A helical minibinder against an Xre/MbcA/ParS-like antitoxin domain

The surface covered by the binder ran from a hydrophobic patch between two target helices, across a band of charged side chains, to a loop bearing a proline and an arginine. The target was an antitoxin Xre/MbcA/ParS-like toxin-binding domain-containing protein from Pseudomonadota, and the 91-residue binder met it with its third and fourth helices. All structures and changes in binding described here came from computation, not experiment.

Target sequence: MQKMNLEDRIALTRAVVGLLDSWGVGAAGQIALLALPAGTRPGAVRQFRQNTAFPESEQVMERIEHLIGIADALRTSYPRNAHMGNIWMNRTNHRFDDRTPLAAMLEDGLGGIIAVRTHLDCAYDWYISGSDGASR

Starting binder sequence: DSVYDLLDRLIRLARRYNPRAAEELSELKEYLRRYPSDDLKRDFKEMVELRYLFLRAMERMGSPDYFDRRFIFVVRRLRFVIERYRAEERR

This is the structural model for those sequences.
Amino acid sequence: MQKMNLEDRIALTRAVVGLLDSWGVGAAGQIALLALPAGTRPGAVRQFRQNTAFPESEQVMERIEHLIGIADALRTSYPRNAHMGNIWMNRTNHRFDDRTPLAAMLEDGLGGIIAVRTHLDCAYDWYISGSDGASR
Amino acid sequence: DSVYDLLDRLIRLARRYNPRAAEELSELKEYLRRYPSDDLKRDFKEMVELRYLFLRAMERMGSPDYFDRRFIFVVRRLRFVIERYRAEERR
Repeated sequence: MQKMNLEDRIALTRAVVGLLDSWGVGAAGQIALLALPAGTRPGAVRQFRQNTAFPESEQVMERIEHLIGIADALRTSYPRNAHMGNIWMNRTNHRFDDRTPLAAMLEDGLGGIIAVRTHLDCAYDWYISGSDGASR
Repeated sequence: DSVYDLLDRLIRLARRYNPRAAEELSELKEYLRRYPSDDLKRDFKEMVELRYLFLRAMERMGSPDYFDRRFIFVVRRLRFVIERYRAEERR
């Protein structure tokens, strides 16, 4: 029971670190985006990449859920081309005060993460709503 | 692990919390079998794996209502990817 859940959590941890690596987020940034406990050292990210699960925390899991939501939205916006989502994440954007979306997330914390997800989800809602003629 | 194996795992998990979503995921799996492309399979695999791992880890922590909504969200996102592929093929 605990062993099986731990293995799944280690796999999730590695997948999340891999996602953040693909966005170009360094160890300190990953710690901040994930809201890992104060005192977590950058070396811990190396361990998470290998075989260590994130600490159990509702806050960390909330962060992971939002980050996965962003990844899903980028995949639906840029099918076939993960590079385009990566480029979007790292290109300055007037919607985030001429910062990159990644910079907004790192600087603004949870509020920045939610703002990026909301922007991407609005684009999805726009696509869906276009057949209904609802929003512009 | 193949995208089909990952989908089977996600479907099995969904059956416990949202049987309708499990049926819809099965329909999406069948669509993928009928119209496979390397790009679509890769997109599905990445999305399904990450969501399965997250929901599996949350199984001990989340309420049944939490899972019900998350499976609906997964289905909608996967359908949207298919729609994007169909739209691109028509153009």

Every swap was made in the binder, and each design was built on, and compared with, the running best.

1. Aspartate 43 to glutamate was predicted to impair binding. In the binder's third helix, Asp43 had formed a salt bridge with target Arg75 and a hydrogen bond to the backbone of target Arg80. Glutamate kept the bridge but lost the hydrogen bond, as did binder Arg84 its bond to the target Ser77 backbone. The longer side chain probably fitted less well beside the loop.

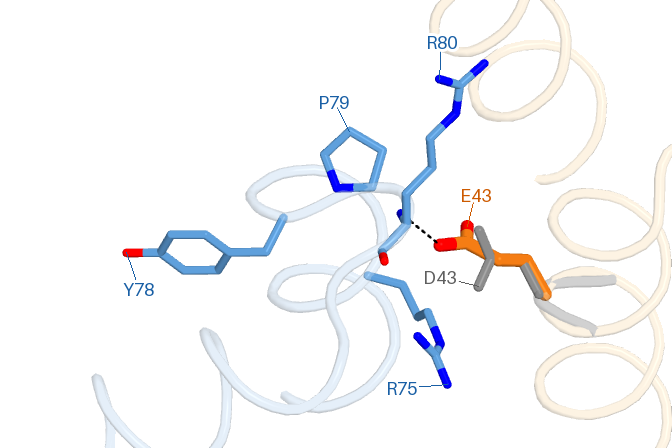
Aspartate 43 to glutamate near target Arg75, Pro79 and Arg80, with the old side chain gray, the new one orange and target residues blue. Only one of the repeated predictions is pictured each time, with dashes for its possible hydrogen bonds; the text follows the consensus of the predictions, so the two can differ.

2. Tyrosine 85 to threonine, with glutamate 89 to glutamine, left predicted binding essentially unchanged. Near the end of the fourth helix, Tyr85 had rested against target Pro79 and Arg80, while Glu89 only grazed Arg80. Neither replacement held a contact. New contacts elsewhere, including binder Ala57 with target Met61, may have compensated. The starting design remained the running best.

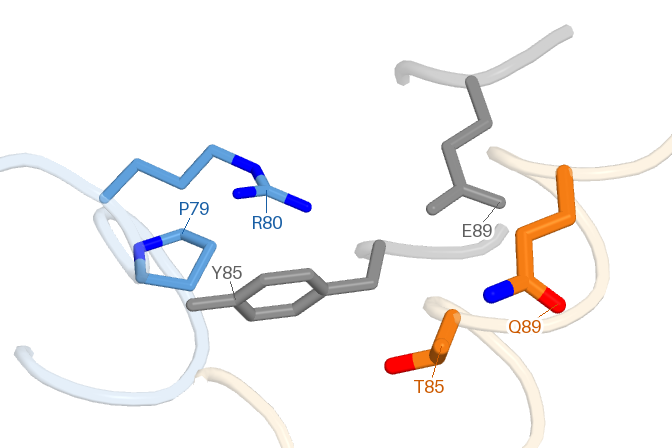
Tyrosine 85 to threonine and glutamate 89 to glutamine, with target Pro79 and Arg80.

3. Valine 48 to alanine, leucine 53 to alanine and methionine 61 to arginine were together predicted to improve binding. Position 48 lay outside the interface. Binder Ala53 gave up target Ala11 but kept Leu12, which binder Ala57 now also touched. Binder residue 61 traded packing against the target's own Met61 for glancing contacts around Glu56 and Glu58, an acidic setting that plausibly suited arginine. No swap could be credited alone, and all three were carried forward.

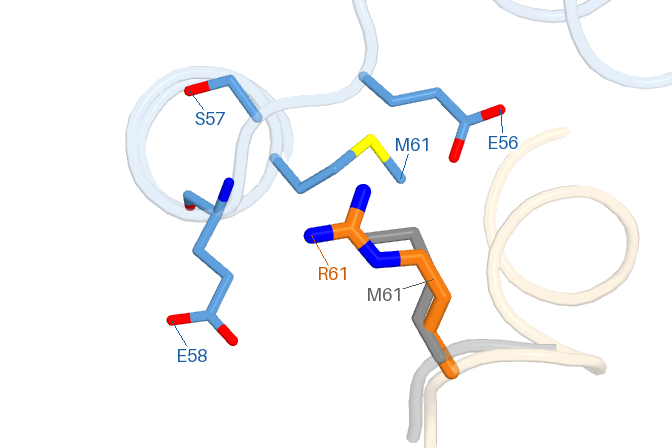
Methionine 61 to arginine, with target Glu56, Ser57, Glu58 and Met61.

4. Binding was predicted to suffer with glutamate 46 to asparagine, arginine 51 to methionine and glutamate 59 to glutamine. Binder Glu46 had paired with target Arg75, and binder Arg51 with target Asp72 while lying against Ile68. The neutral replacements could form neither salt bridge, the likeliest cause, since position 59 had no lasting hold on the target.

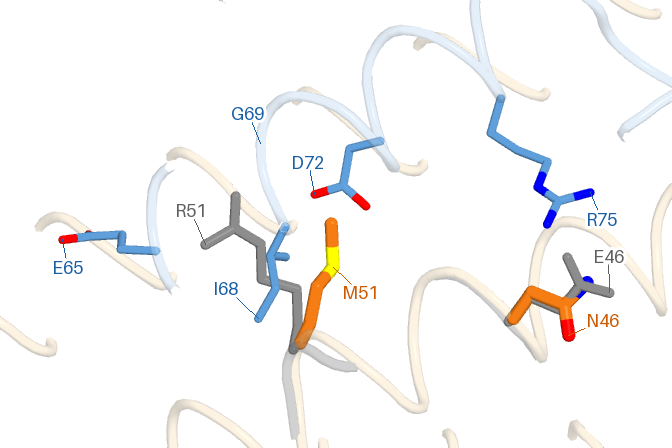
Arginine 51 to methionine and glutamate 46 to asparagine, with target Ile68, Asp72 and Arg75.

5. Aspartate 43 to arginine, arginine 56 to asparagine and tyrosine 85 to leucine were predicted to impair binding severely. Binder Arg43 reached the target Pro79 backbone but put positive charge where Arg75 had found an acid, and binder Glu46 also lost its bridge to that arginine. Asn56 reduced a salt bridge with target Asp8 to a hydrogen bond, and Leu85 kept only target Pro79. Broken charge pairing probably contributed.

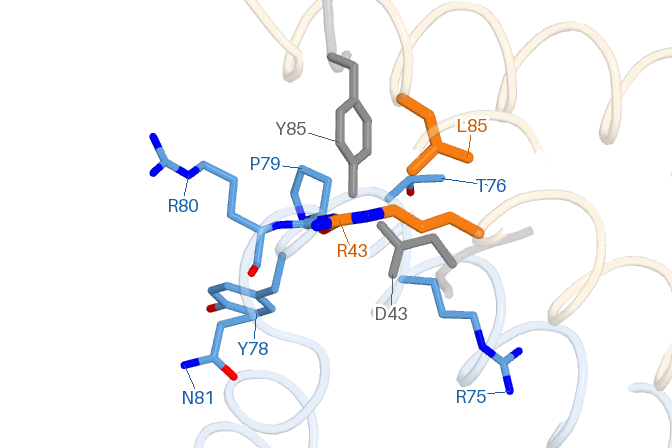
Aspartate 43 to arginine and tyrosine 85 to leucine, with target Arg75, Pro79 and Arg80.

6. Phenylalanine 80 to glutamine was predicted to improve binding. From the binder's fourth helix, the ring had touched target Thr76, Tyr124, Tyr127 and Ile128, whereas glutamine retained just Thr76 and Tyr124. The contacts did not explain the gain, though a flexible, polar side chain may have suited these hydroxyl-bearing neighbors. This design became the running best.

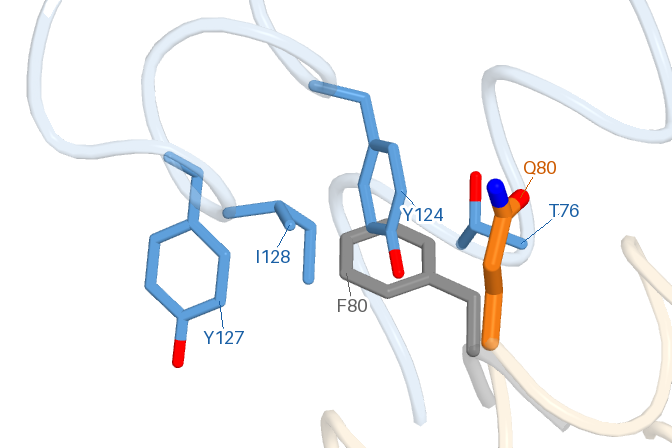
Phenylalanine 80 to glutamine, with target Thr76, Tyr124, Tyr127 and Ile128.

7. Leucine 50 to phenylalanine, alanine 53 to threonine and valine 81 to threonine brought a large predicted impairment. Binder Phe50 met the same target Ala15, Leu19 and Ile68 as leucine had. Thr53 added target Ala11, and Thr81 replaced packing against target Thr76 with a hydrogen bond. Binder Arg84 slipped off target Pro79, but little else was lost, so crowding of the hydrophobic patch was only a possible explanation.

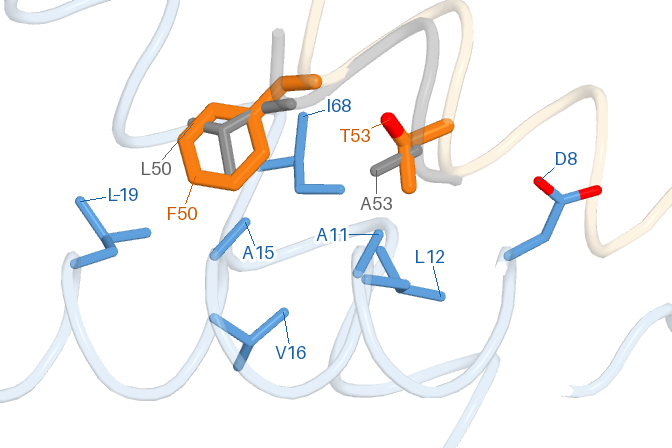
Leucine 50 to phenylalanine and alanine 53 to threonine, with target Ala11, Leu12, Ala15, Leu19 and Ile68.

8. Phenylalanine 54 to leucine, methionine 58 to glycine and arginine 91 to histidine were predicted to impair binding. Binder Phe54 had lain among target Leu12, Met61, Ile64, Glu65 and Ile68; leucine no longer reached Met61 or Ile64. Gly58 also gave up target Met61, while position 91 stayed clear of the interface. The smaller residues probably left the patch underfilled, and glycine may have loosened the helix.

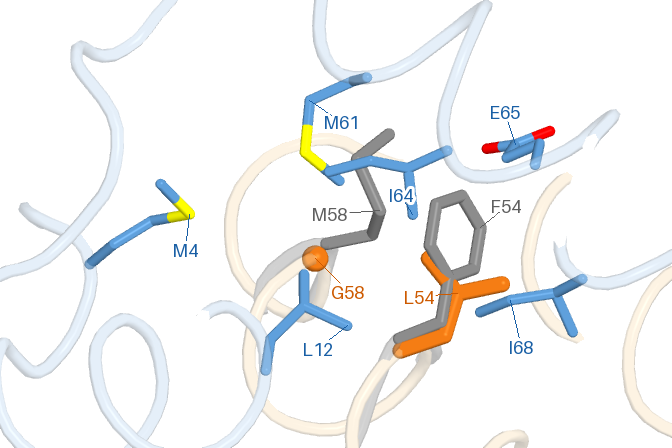
Phenylalanine 54 to leucine and methionine 58 to glycine, with target Leu12, Met61, Ile64 and Ile68.

9. On its own, arginine 51 to tyrosine was predicted to impair binding greatly. Tyrosine still touched target Ile68 and removed a positive charge from near target Arg117, but offered Asp72 a hydrogen bond in place of a salt bridge. Although binder Arg77 took up pairing with Asp72, the result suggested that charge at position 51 itself mattered, in keeping with design 4.

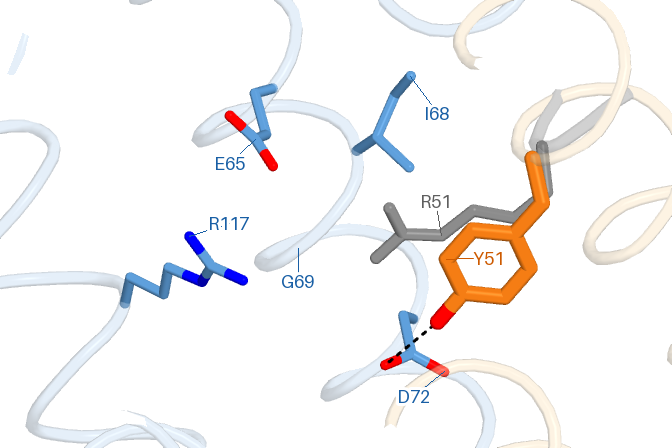
Arginine 51 to tyrosine, with target Glu65, Ile68, Asp72 and Arg117.

10. Methionine 47 to glutamate, arginine 70 to asparagine and valine 81 to serine caused a steep drop in predicted binding. Binder Met47 had lain against target Asp72 and Arg75; glutamate instead set one acid beside another. Asn70 lost the salt bridge to target Glu65, and Ser81 scarcely reached target Thr76. Repulsion, lost pairing and thinner packing could each have contributed.

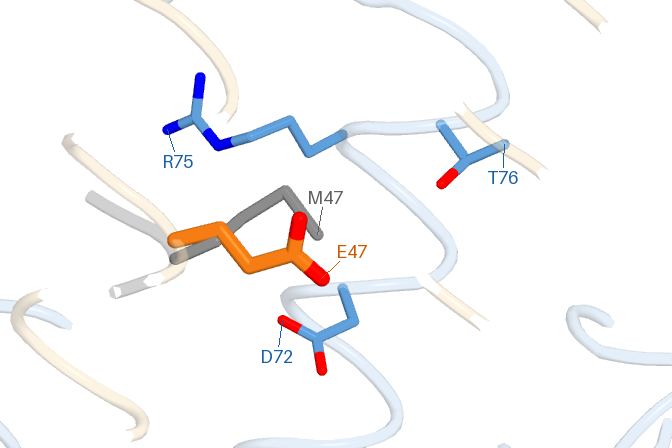
Methionine 47 to glutamate, with target Asp72, Arg75 and Thr76.

11. For aspartate 39 to glutamate with leucine 50 to methionine, the prediction was impaired binding. Binder Glu39 still lay against target Arg80, and Met50 retained target Ala15, Leu19 and Ile68. The contacts gave no clear reason, though branched leucine may have fitted the patch better than flexible methionine.

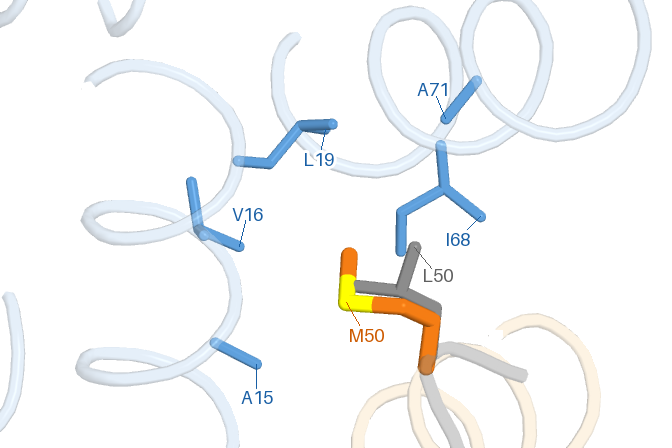
Leucine 50 to methionine, with target Ala15, Leu19 and Ile68.

12. Phenylalanine 54 to tyrosine, with tyrosine 85 to serine, was predicted to impair binding sharply. The binder settled in a different position. Its Tyr54 kept target Leu12, Ile64 and Ile68 but lost Met61 and Glu65, Ser85 only brushed target Arg80, and binder Asp43 parted from target Arg75. With the whole interface displaced, neither swap could be singled out.

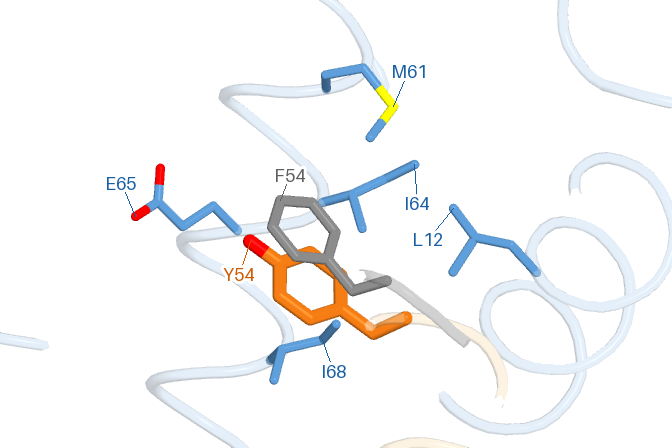
Phenylalanine 54 to tyrosine, with target Leu12, Met61, Ile64, Glu65 and Ile68.

13. Aspartate 43 to glutamate, tyrosine 85 to glutamate and alanine 87 to valine were predicted to leave binding much weaker. This time binder Glu43 lost both target Arg75 and the Arg80 backbone. Glu85 gained a salt bridge to Arg80 but gave up the ring's packing on the target loop, and Val87 lost a faint contact with target Tyr127. Design 1 suggested that Glu43 bore part of the cost.

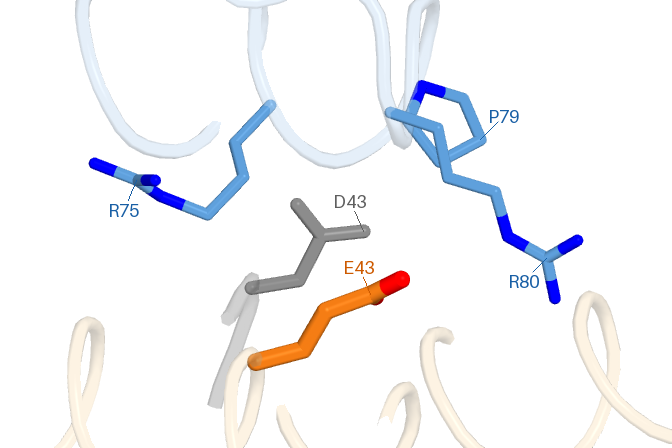
Aspartate 43 to glutamate, with target Arg75, Pro79 and Arg80.

14. Arginine 70 to tyrosine and tyrosine 85 to aspartate were predicted to impair binding heavily. Binder Tyr70 touched target Glu65 but could not pair with its charge. Asp85 formed a salt bridge and a backbone hydrogen bond with target Arg80, while leaving Pro79. As in design 13, a new bridge to Arg80 apparently failed to offset the accompanying losses.

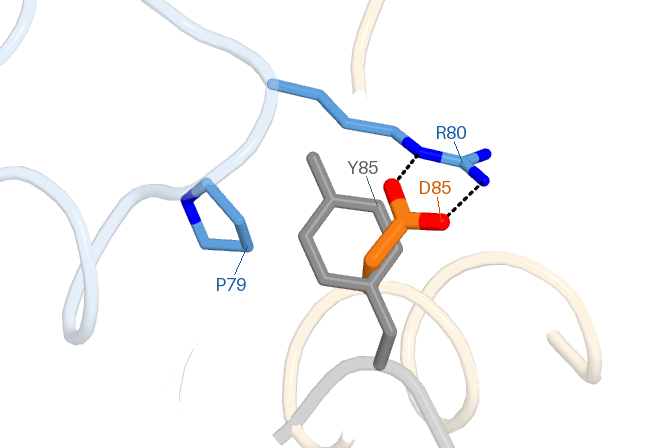
Tyrosine 85 to aspartate, with target Pro79 and Arg80.

15. Leucine 28 to isoleucine, with phenylalanine 54 to tyrosine, was predicted to improve binding. Position 28, in the binder's second helix, lay away from the target. Tyr54 kept all of the ring's hydrophobic contacts and added a hydrogen bond to the target Met61 backbone, while binder Arg51 gained a bridge to target Glu65. The hydroxyl plausibly helped, but design 12 showed that its fit depended on context, and Ile28 may have acted indirectly. Both swaps entered the running best.

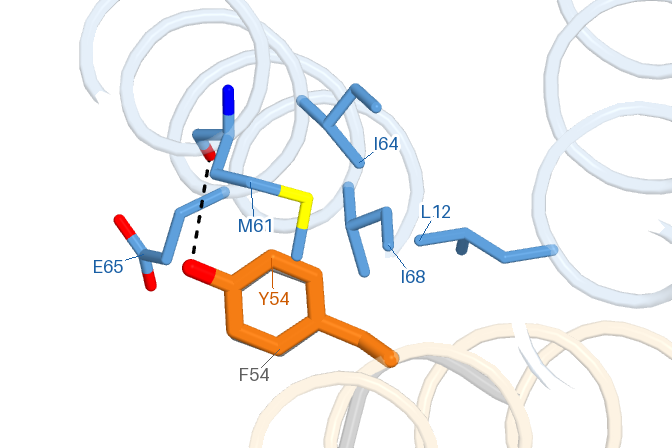
Phenylalanine 54 to tyrosine, with target Leu12, Met61, Ile64, Glu65 and Ile68.

16. Serine 37 to aspartate and aspartate 39 to isoleucine made no appreciable difference to predicted binding. From a binder loop, Asp37 formed a new salt bridge with target Arg80, and Ile39 lay against that arginine as aspartate had. Binder Arg42 and Asp43 lost their hydrogen bonds to its backbone, perhaps cancelling the gain. The swaps were not kept.

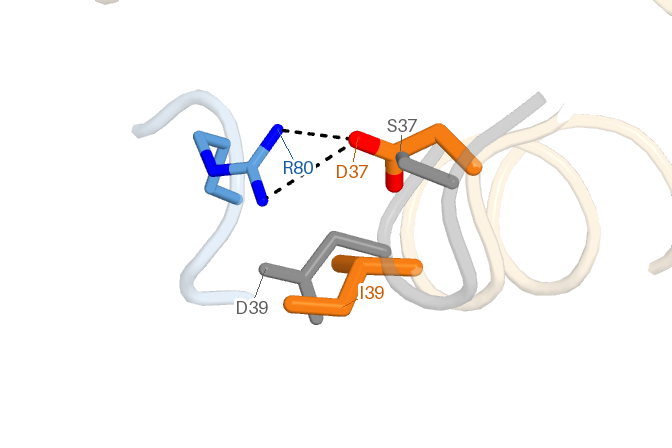
Aspartate 39 to isoleucine and serine 37 to aspartate, with target Arg80.

17. Valine 81 to leucine was predicted to impair binding. Both binder residues touched target Arg75 and Thr76, so no lost contact at this site explained the result. Taken with the threonine and serine designs, it hinted that the space suited a compact, nonpolar side chain.

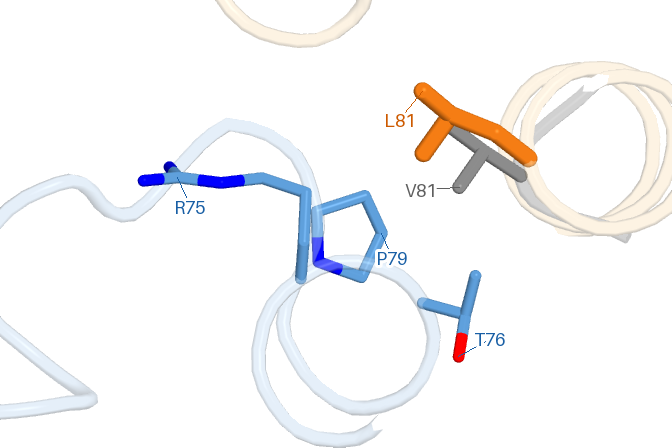
Valine 81 to leucine, with target Arg75, Thr76 and Pro79.

18. With glutamate 89 to alanine, predicted binding held steady. Either binder residue merely skimmed target Arg80, suggesting that charge counted for little at this edge. The running best was retained.

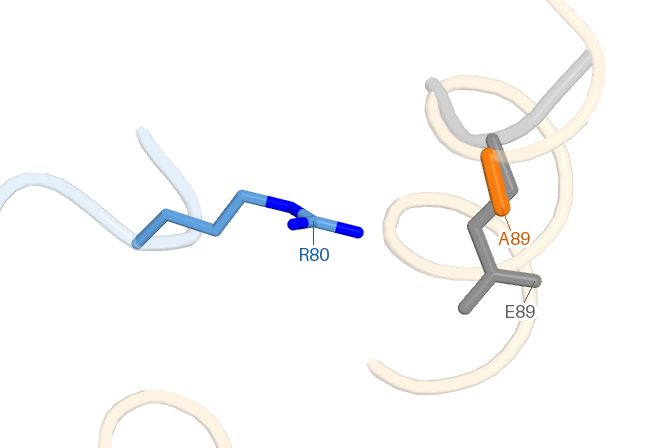
Glutamate 89 to alanine, with target Arg80.

Design 15 was the best overall, with a confidently modelled interface and predicted binding far better than at the start. It carried Ile28, Ala48, Ala53, Tyr54, Arg61 and Gln80.

Final binder sequence: DSVYDLLDRLIRLARRYNPRAAEELSEIKEYLRRYPSDDLKRDFKEMAELRYAYLRAMERRGSPDYFDRRFIFVVRRLRQVIERYRAEERR

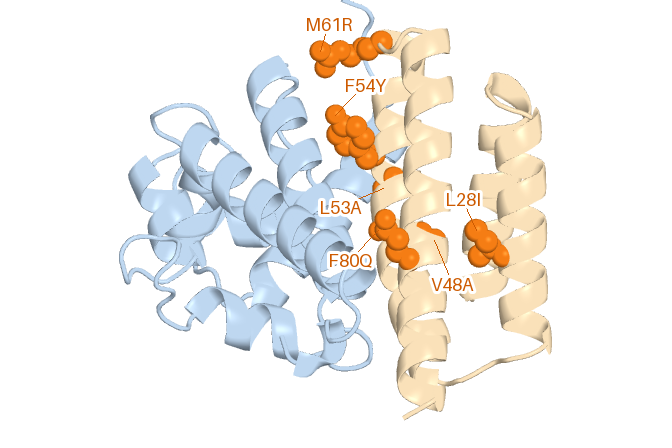
The final complex, with the target pale blue, the binder pale orange and side chains that differ from the start as orange spheres.

Over the target's hydrophobic patch, from Leu12 and Leu19 to Ile68, the predictions favored leucine at binder position 50 and an aromatic ring at 54, with tyrosine suitable where it could reach the Met61 backbone. Alanine sufficed at 53. In the charged band, single swaps supported the binder's short Asp43 opposite target Arg75 and its Arg51 opposite target Asp72. Combined swaps pointed less firmly to binder Glu46 for Arg75, Arg56 for Asp8, Arg61 near Glu58 and Arg70 for Glu65.

Around target Thr76, the predictions favored glutamine at binder position 80 and valine at 81. Binder Tyr85 on the Pro79 and Arg80 loop seemed worth keeping, although one design tolerated threonine there, and position 89 was permissive. They argued against lengthening binder residues 43 or 81, removing the charge at 51, placing an acid beside target Asp72, or trading established contacts for another salt bridge to target Arg80.